Scientist: Which surface does this 83-residue minibinder cover on the target, a betaproteobacterial 2-amino-4-hydroxy-6-hydroxymethyldihydropteridine pyrophosphokinase?

The target sequence is: MPAHLNTAWIGLGANLPSEAGHPADTLRAALQQLGTLPGITLQAASGLYDSAPVDSSGPWYCNQVVRAGTSLDAPALLAALQGIEQAFGRQRPYRNAPRTLDLDVLLFNDEVRTDTQLTLPHPRLHERLFVLMPLAEIDAALPVPGLGTVAALLERLQATAHGQDCRRMAG

The starting binder is: HRLSPRERLEAFRQEFNRRTAEAGQRELDEIAEESEAEEGTLSPAERRRRKYEREVPVLQEVIGDQIGFSAEIDREKDRLARQ

Predicted complex (target, then binder):
Amino acid sequence: MPAHLNTAWIGLGANLPSEAGHPADTLRAALQQLGTLPGITLQAASGLYDSAPVDSSGPWYCNQVVRAGTSLDAPALLAALQGIEQAFGRQRPYRNAPRTLDLDVLLFNDEVRTDTQLTLPHPRLHERLFVLMPLAEIDAALPVPGLGTVAALLERLQATAHGQDCRRMAG
Amino acid sequence: HRLSPRERLEAFRQEFNRRTAEAGQRELDEIAEESEAEEGTLSPAERRRRKYEREVPVLQEVIGDQIGFSAEIDREKDRLARQ
């Protein structure tokens, strides 16, 4: 058996057309790229979710969460995800243009990190239906350090999440 | 064989991605072995830093190579579509 294998939960989001097409196609391409990287093995993936933008403008997002096994530590995994984001976002025609792909480390093992570059658990994990719903689809019983289980967090957020609209896409 | 030109291009992309991933994995395995050999010589924090510094260039090279080759494949698919 491998001497050490880490577990990471990665959030994926897209809301603009890319060279791969529709935002759902962008996520499929990103997942494919992630699955071909050395040091990473995809273990589970949620379905795709449509979510309304947090502010009142812009197109809807397509979101997904995956669980991956990895030999990388959290900083190295983040660097790999950032490399993928940069490749998908190469079309930045002006400063602060929206990204076509967002990749976040949501959880890494049971680690708690307070670094400004990498905060774990992800600081807004418990505030976003588009994170908790897909995460609960694959790992509802997972404990989140300092916060409780994914299922409990989702239940609390659903009770108070006025103004968030998130639904699982068909298929 | 019966693969269309577009299907053959996709097969090239997949094979390239496999080869570059395998080469990157060999480098990651070597880095892991070297890091284990440094146990007791370097502090845990120093070992983590050295491992990171070695791993990130490998990952970035694989990403760059795979995405760069995919862009070449996409351009060739576009060329075929204009015929």
């Amino acid at each position: 058996m491998p001497a050490h294998l880490n577990t990471a939960w990665i959030g994926l989001g897209a809301n603009l057309p890319s060279e791969a097409g529709h935002p759902a196609d962008t996520l499929r391409a990103a997942l494919q790229q992630l699955g071909t990287l050395p040091g990473i093995t995809l273990q589970a993936a949620s379905g795709l979710y449509d979510s309304a933008p947090v502010d009142s403008s812009g197109p809807w997002y397509c979101n997904q969460v995956v669980r991956a096994g990895t030999s990388l530590d959290a900083p190295a995994l983040l660097a790999a995800l950032q490399g993928i984001e940069q490749a998908f976002g190469r079309q930045r025609p002006y400063r602060n243009a929206p990204r076509t792909l967002d990749l976040d480390v949501l959880l890494f093992n049971d680690e708690v990190r307070t670094d400004t570059q990498l905060t774990l658990p992800h600081p807004r994990l418990h505030e976003r239906l588009f994170v908790l719903m897909p995460l609960a689809e694959i790992d509802a019983a997972l404990p989140v350090p300092g916060l409780g289980t994914v299922a409990a967090l989702l239940e609390r957020l659903q009770a108070t999440a006025h103004g968030q609209d998130c639904r699982r896409m068909a298929g | 064989h019966r693969l269309s030109p577009r299907e053959r291009l996709e097969a090239f992309r997949q094979e390239f991605n496999r080869r570059t991933a395998e080469a990157g994995q060999r480098e990651l395995d070597e880095i892991a072995e070297e890091s284990e050999a440094e146990e007791g010589t370097l502090s845990p924090a120093e070992r983590r830093r050295r491992k990171y510094e070695r791993e990130v260039p490998v990952l970035q090279e694989v990403i760059g190579d795979q995405i760069g080759f995919s862009a070449e494949i996409d351009r060739e698919k576009d060329r075929l579509a204009r015929q």

Colleague: It covers parts of two target helices, around Q33 and from P75 to A87, plus loop residues L37, P38, G39 and L72. The binder's first helix meets the loop at P38, while its second lies across the patch. Every structure and binding effect here is a prediction from modelled interfaces, not a measurement. Each candidate is compared with the parent sequence, the best design so far.

Scientist: Is the candidate with E27R and E76L predicted to bind more strongly than the start, or more weakly?

Colleague: More strongly, so both mutations are kept. Neither position holds a steady target contact before or after. Binder Y52 newly reaches target A79, but the contacts reveal neither why nor which mutation matters.

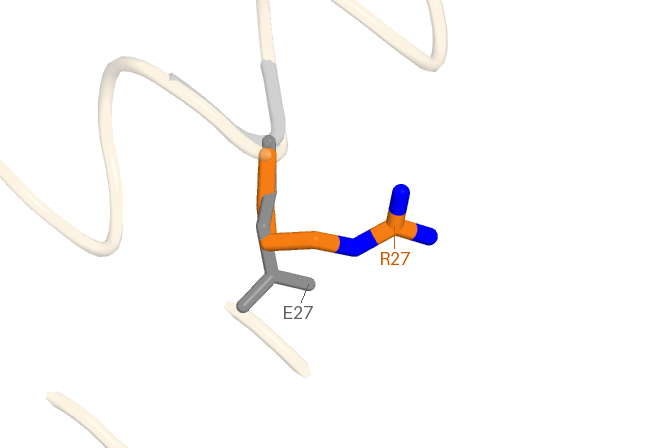
E27R has no target residue close enough to draw; close-ups show old side chains in gray, new ones in orange and target residues in blue. Throughout, dashed lines are the polar contacts of just the one model drawn; the description keeps to bonds found in a majority of the models.

Scientist: So if I introduce R13Y and I63M, does predicted binding go down?

Colleague: Yes, sharply, and no reliable bound structure emerges. Binder R13 only grazes target Q32, whereas I63 nestles against target L37, A80, G83 and I84. Flexible methionine may fit that hydrophobic spot less well, though the mutations aren't separated.

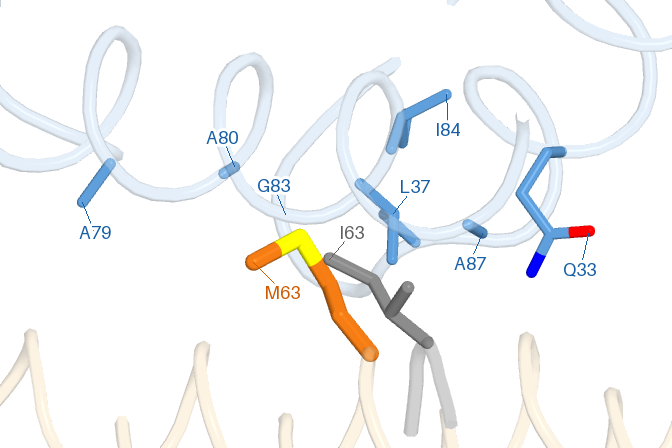
I63M is shown with target residues including L37, A80, G83 and I84.

Scientist: Up, down or flat: how does D65L affect modelled binding?

Colleague: Up, and it joins the parent sequence. Neither side chain at this second-helix position touches the target steadily, so contacts don't explain it. Leucine favors helices more than aspartate does and might steady the binding helix.

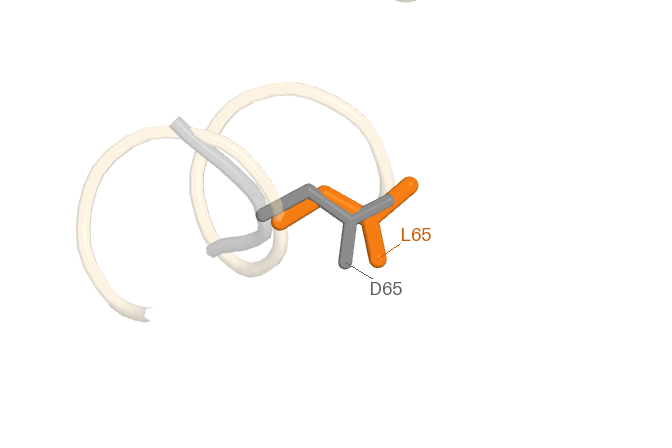
D65L is shown with no target residue near enough to draw.

Scientist: Do A21Y and L28F make a stronger predicted binder or a weaker one?

Colleague: A much weaker one. Binder A21 only brushes target T36 and P38, while tyrosine presses on both and L37. Phenylalanine at 28 extends leucine's P38 contact to target G39 and L72. Elsewhere, binder L59 gains P38 and Y52 loses A79. The rings may shift the binder's seating, so extra contact needn't mean better fit.

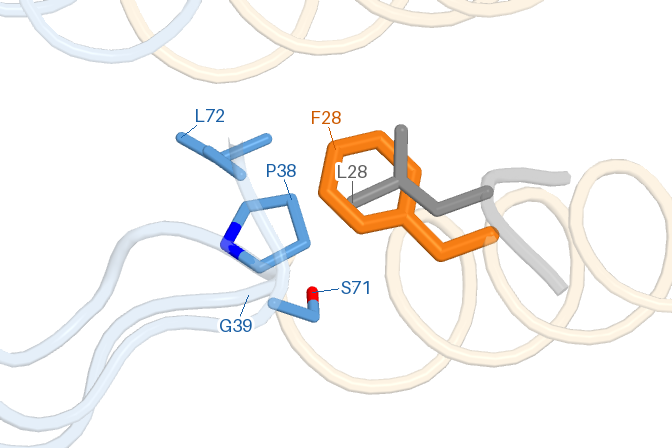
L28F is shown beside target P38, G39, S71 and L72.

Scientist: If I introduce V62W, does predicted binding fall?

Colleague: Yes, steeply. Binder V62 rests against target P38, and with tryptophan the complex can't be modelled with confidence. The large ring probably lacks room beside that loop.

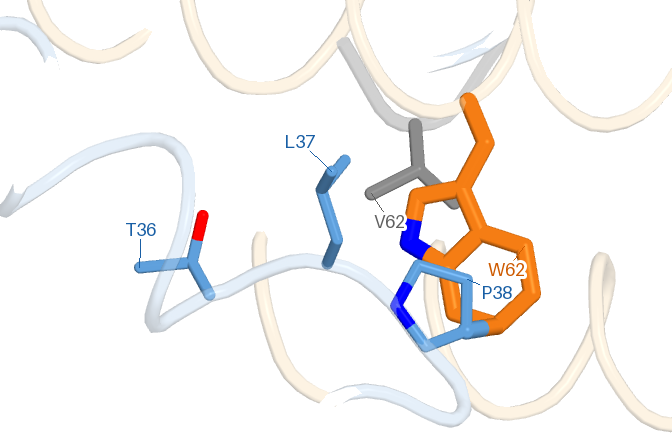
V62W is shown beside target T36, L37 and P38.

Scientist: With V56S and I67A, is expected binding up, down or flat?

Colleague: Far down, with no dependable placement of the binder. Its V56 covers target A79, and I67 meets target Q33 and A87. Both mutations remove hydrophobic surface, and either could be responsible.

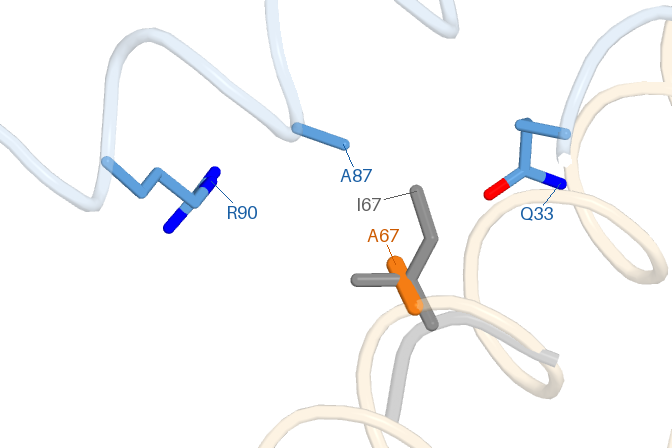
I67A is shown with target Q33, A87 and R90.

Scientist: Which better describes I63Q in the predictions, stronger or weaker?

Colleague: Much weaker. Glutamine keeps target L37 and G83 and hydrogen-bonds to the A80 backbone, but loses isoleucine's contact with I84. Binder Y52 also leaves A79, L59 leaves A80, and Q66 loses its bond to target Q33. The new hydrogen bond apparently can't repay burying a polar amide in a greasy site.

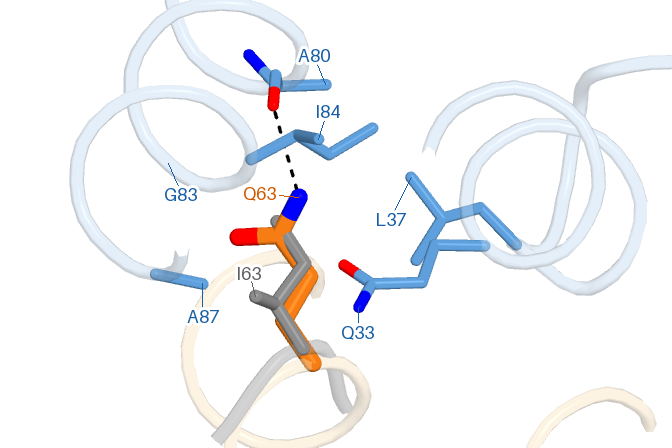
I63Q is shown with target residues including L37, A80, G83 and I84.

Scientist: Does P57A bring predicted binding down?

Colleague: No, it holds about steady, and the parent sequence stays. Neither residue at this second-helix position has a lasting target contact, though binder L59 gains target P38. Removing a helical proline brings no evident benefit here.

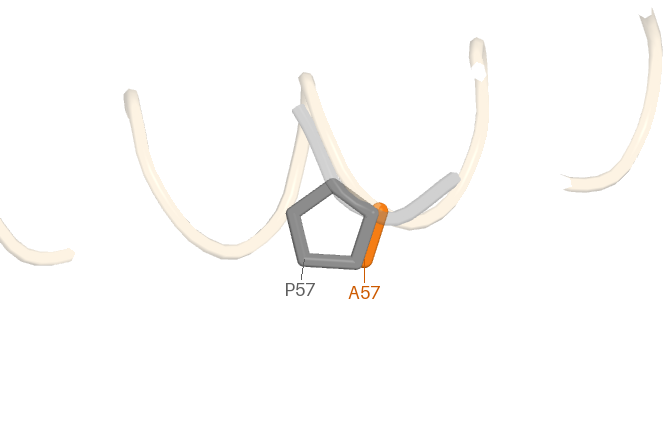
P57A is shown without target residues, none being close enough.

Scientist: Up, down or flat for modelled binding with L59I and Q66S?

Colleague: Down a long way, leaving the binder's position uncertain. Its L59 lies against target L72 and A80, and Q66 hydrogen-bonds to target Q33 and T36, including the T36 backbone. Isoleucine branches closer to the backbone than leucine, and serine may be too short for those bonds.

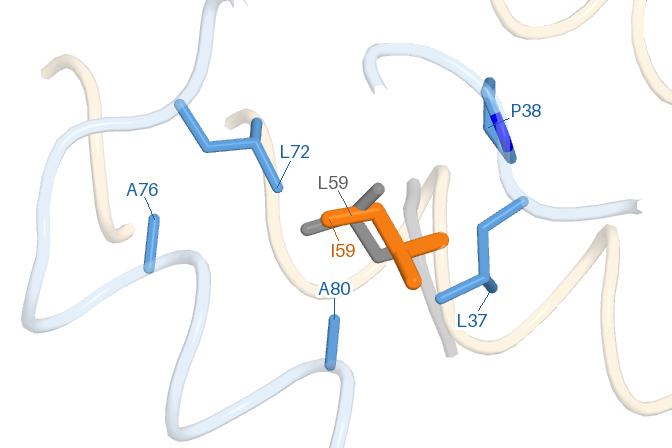
L59I is shown with target L37, P38, L72, A76 and A80.

Scientist: Is Q66S paired with G24L predicted stronger or weaker?

Colleague: Far weaker, again without a trustworthy complex. Binder G24 skims target P38, so leucine could crowd the loop. Both Q66S candidates suggest that glutamine's hydrogen bonds matter, but each carries another mutation at the interface.

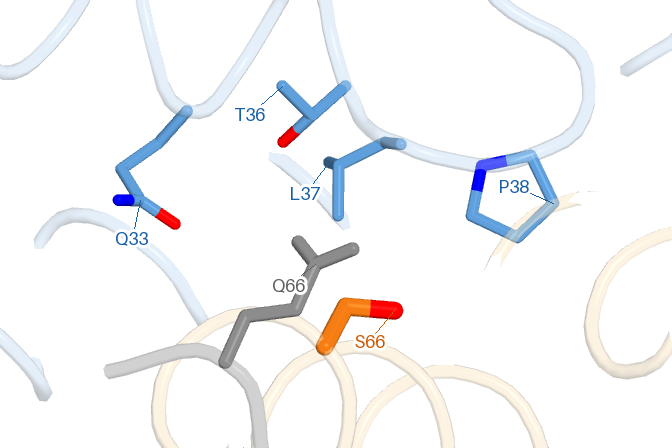
Q66S is shown beside target Q33, T36, L37 and P38.

Scientist: So if I introduce Q25R and L28F, does expected binding drop?

Colleague: Yes, heavily, and no binding arrangement is convincing. In the parent sequence, both positions touch target P38, and Q25 hydrogen-bonds to the target's G39 backbone. Larger side chains may spoil this close fit.

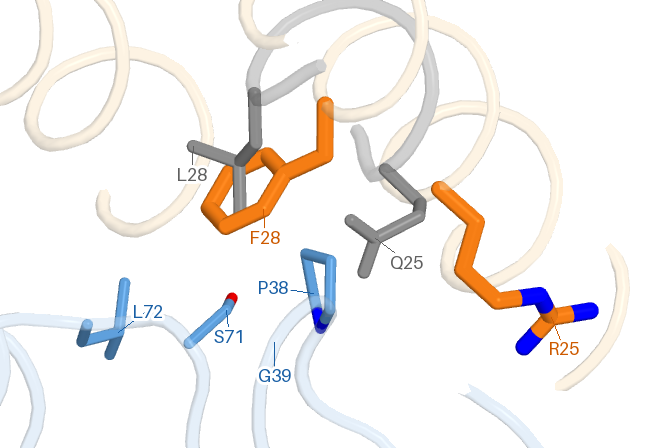
L28F and Q25R are shown with target P38, G39, S71 and L72.

Scientist: How does predicted binding move with I67V and A81D: up, down or flat?

Colleague: Up, making this the new parent sequence. Valine keeps isoleucine's contacts with target Q33 and A87, so the smaller branched side chain seems sufficient. Binder position 81 has no steady target contact either way. The contacts don't account for the gain or single out either mutation.

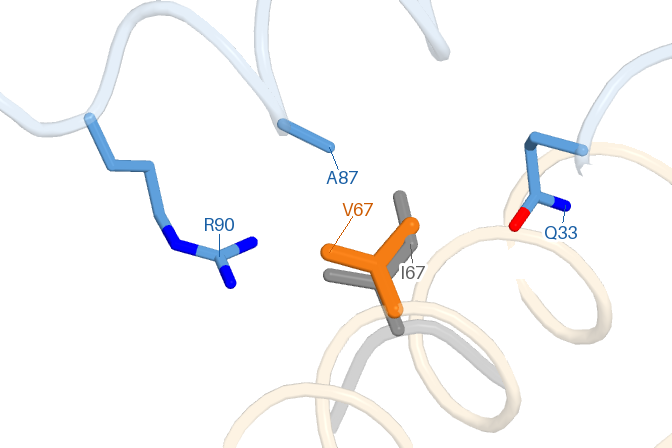
I67V is shown with target Q33, A87 and R90.

Scientist: Stronger or weaker in the models with V62S and V67L?

Colleague: Much weaker. Serine still touches target P38 but offers less hydrophobic surface. Leucine keeps target Q33 and trades A87 for F88. Binder Q25 loses its packing against P38, and binder E55 approaches target D73, both negatively charged. Together these suggest a less comfortable seating.

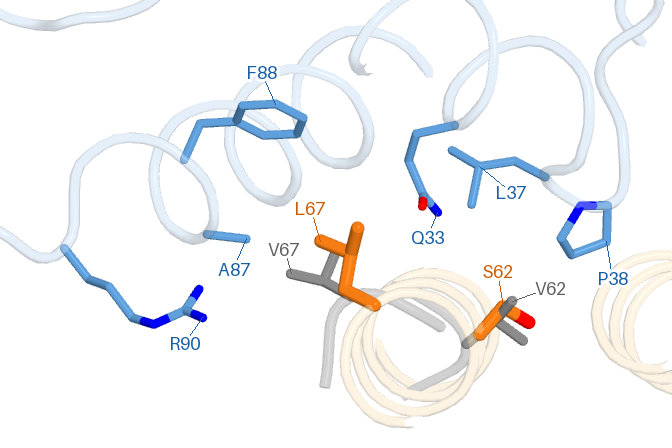
V67L and V62S are shown with target residues including Q33, P38, A87 and F88.

Scientist: Do E36F and I63Y lower predicted binding?

Colleague: Yes, greatly, and the models settle on no credible complex. Binder E36 only glances off target M1, so I63Y is the likelier cause. Tyrosine may be too bulky for isoleucine's place against target A80 and G83.

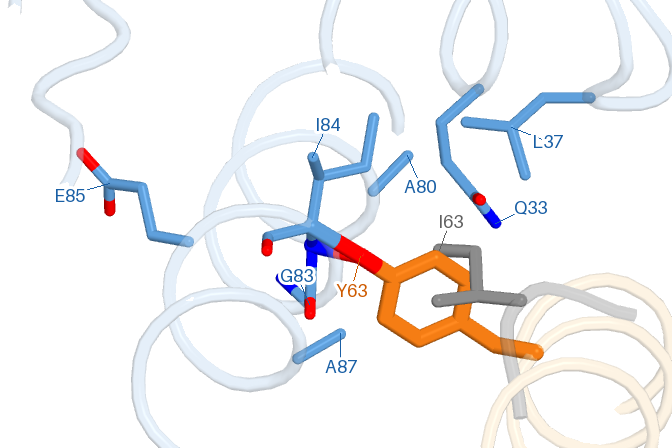
I63Y is shown with target residues including L37, A80, G83 and I84.

Scientist: Up, down or flat for predicted binding with G24F and Q25R?

Colleague: Sharply down. Phenylalanine leans on target P38, which glycine only skims. Arginine loses glutamine's bond to the G39 backbone and merely brushes target H4, P38, G39 and I40. Binder E55 again nears target D73. The ring may push the first helix off its close fit, or arginine may simply anchor it poorly.

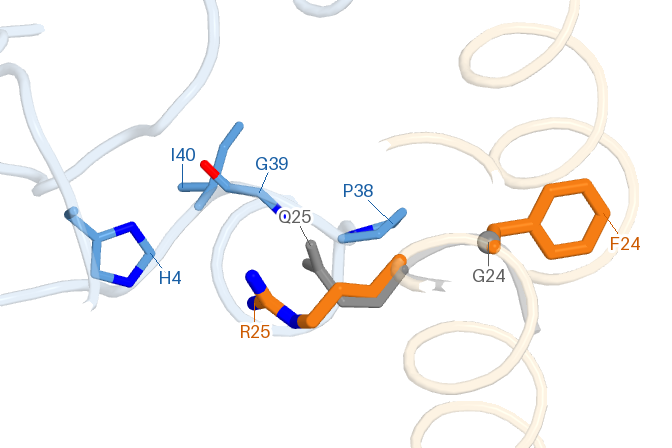
Q25R and G24F are shown beside target H4, P38, G39 and I40.

Scientist: Do R13S and Q14F give a stronger or weaker predicted binder?

Colleague: A weaker one. Serine loses arginine's faint touch on target Q32, and position 14 has no steady target contact before or after. Binder V62 gains target L37, while binder N17 loses T36. That loss might contribute, but the cause is unclear.

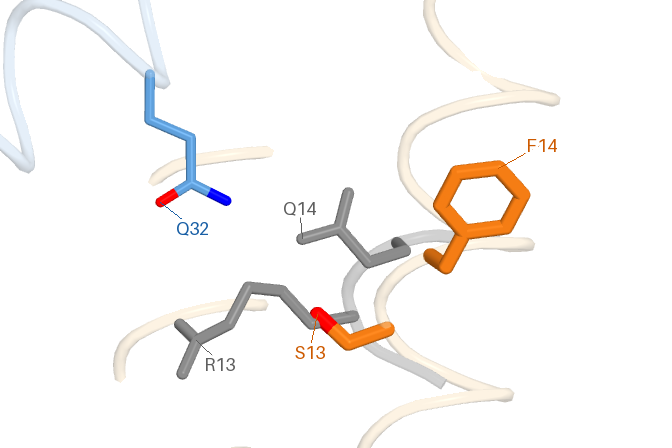
R13S and Q14F are shown with target Q32.

Scientist: If I introduce L28V and I63M, does modelled binding go down?

Colleague: Yes, severely, with no reliable docked structure. Valine may fall short of target P38, which binder L28 reaches, and methionine again replaces isoleucine's snug fit between target L37 and I84. Their separate effects are unknown.

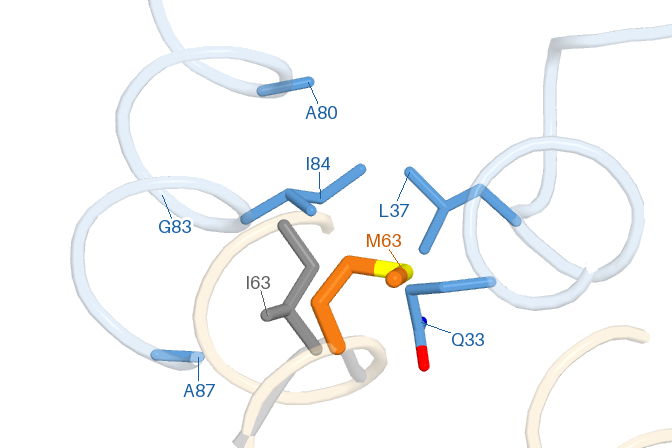
I63M, laid onto the earlier design's pose, is shown with target residues including L37, A80, G83 and I84.

Scientist: Which design comes out best overall?

Colleague: The one carrying E27R, D65L, I67V, E76L and A81D. It is predicted to bind far better than the start, with a confidently modelled interface, though only position 67 among these steadily touches the target.

Its sequence is: HRLSPRERLEAFRQEFNRRTAEAGQRRLDEIAEESEAEEGTLSPAERRRRKYEREVPVLQEVIGLQVGFSAEIDRLKDRLDRQ

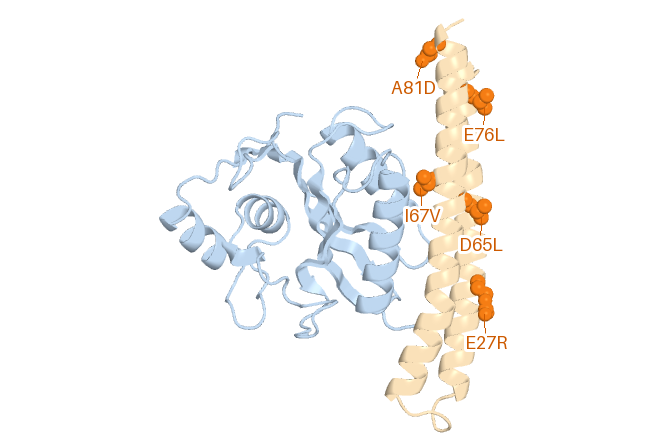
The final complex shows the target in pale blue, the binder in pale orange and side chains changed from the start as orange spheres.

Scientist: What does this target want from a binder?

Colleague: The predictions favor a closely fitted hydrophobic stripe on the second helix: I63 against target L37, A80, G83 and I84, flanked by Y52 and V56 near target A79, L59 on L72 and A80, compact V62 on P38, and valine or isoleucine at 67 by A87. At the edges, they favor glutamines that hydrogen-bond, binder Q25 to the target's G39 backbone and Q66 to Q33 and T36. Binder L28 on P38 and N17 on T36 complete the interface.

They argue most directly against a polar glutamine at 63 and a bulky tryptophan at 62. Paired mutations also caution against crowding the target's P38 loop, shortening Q66 or stripping back the hydrophobic stripe. Predicted gains come with that core largely preserved, so positions outside the contact surface are worth exploring.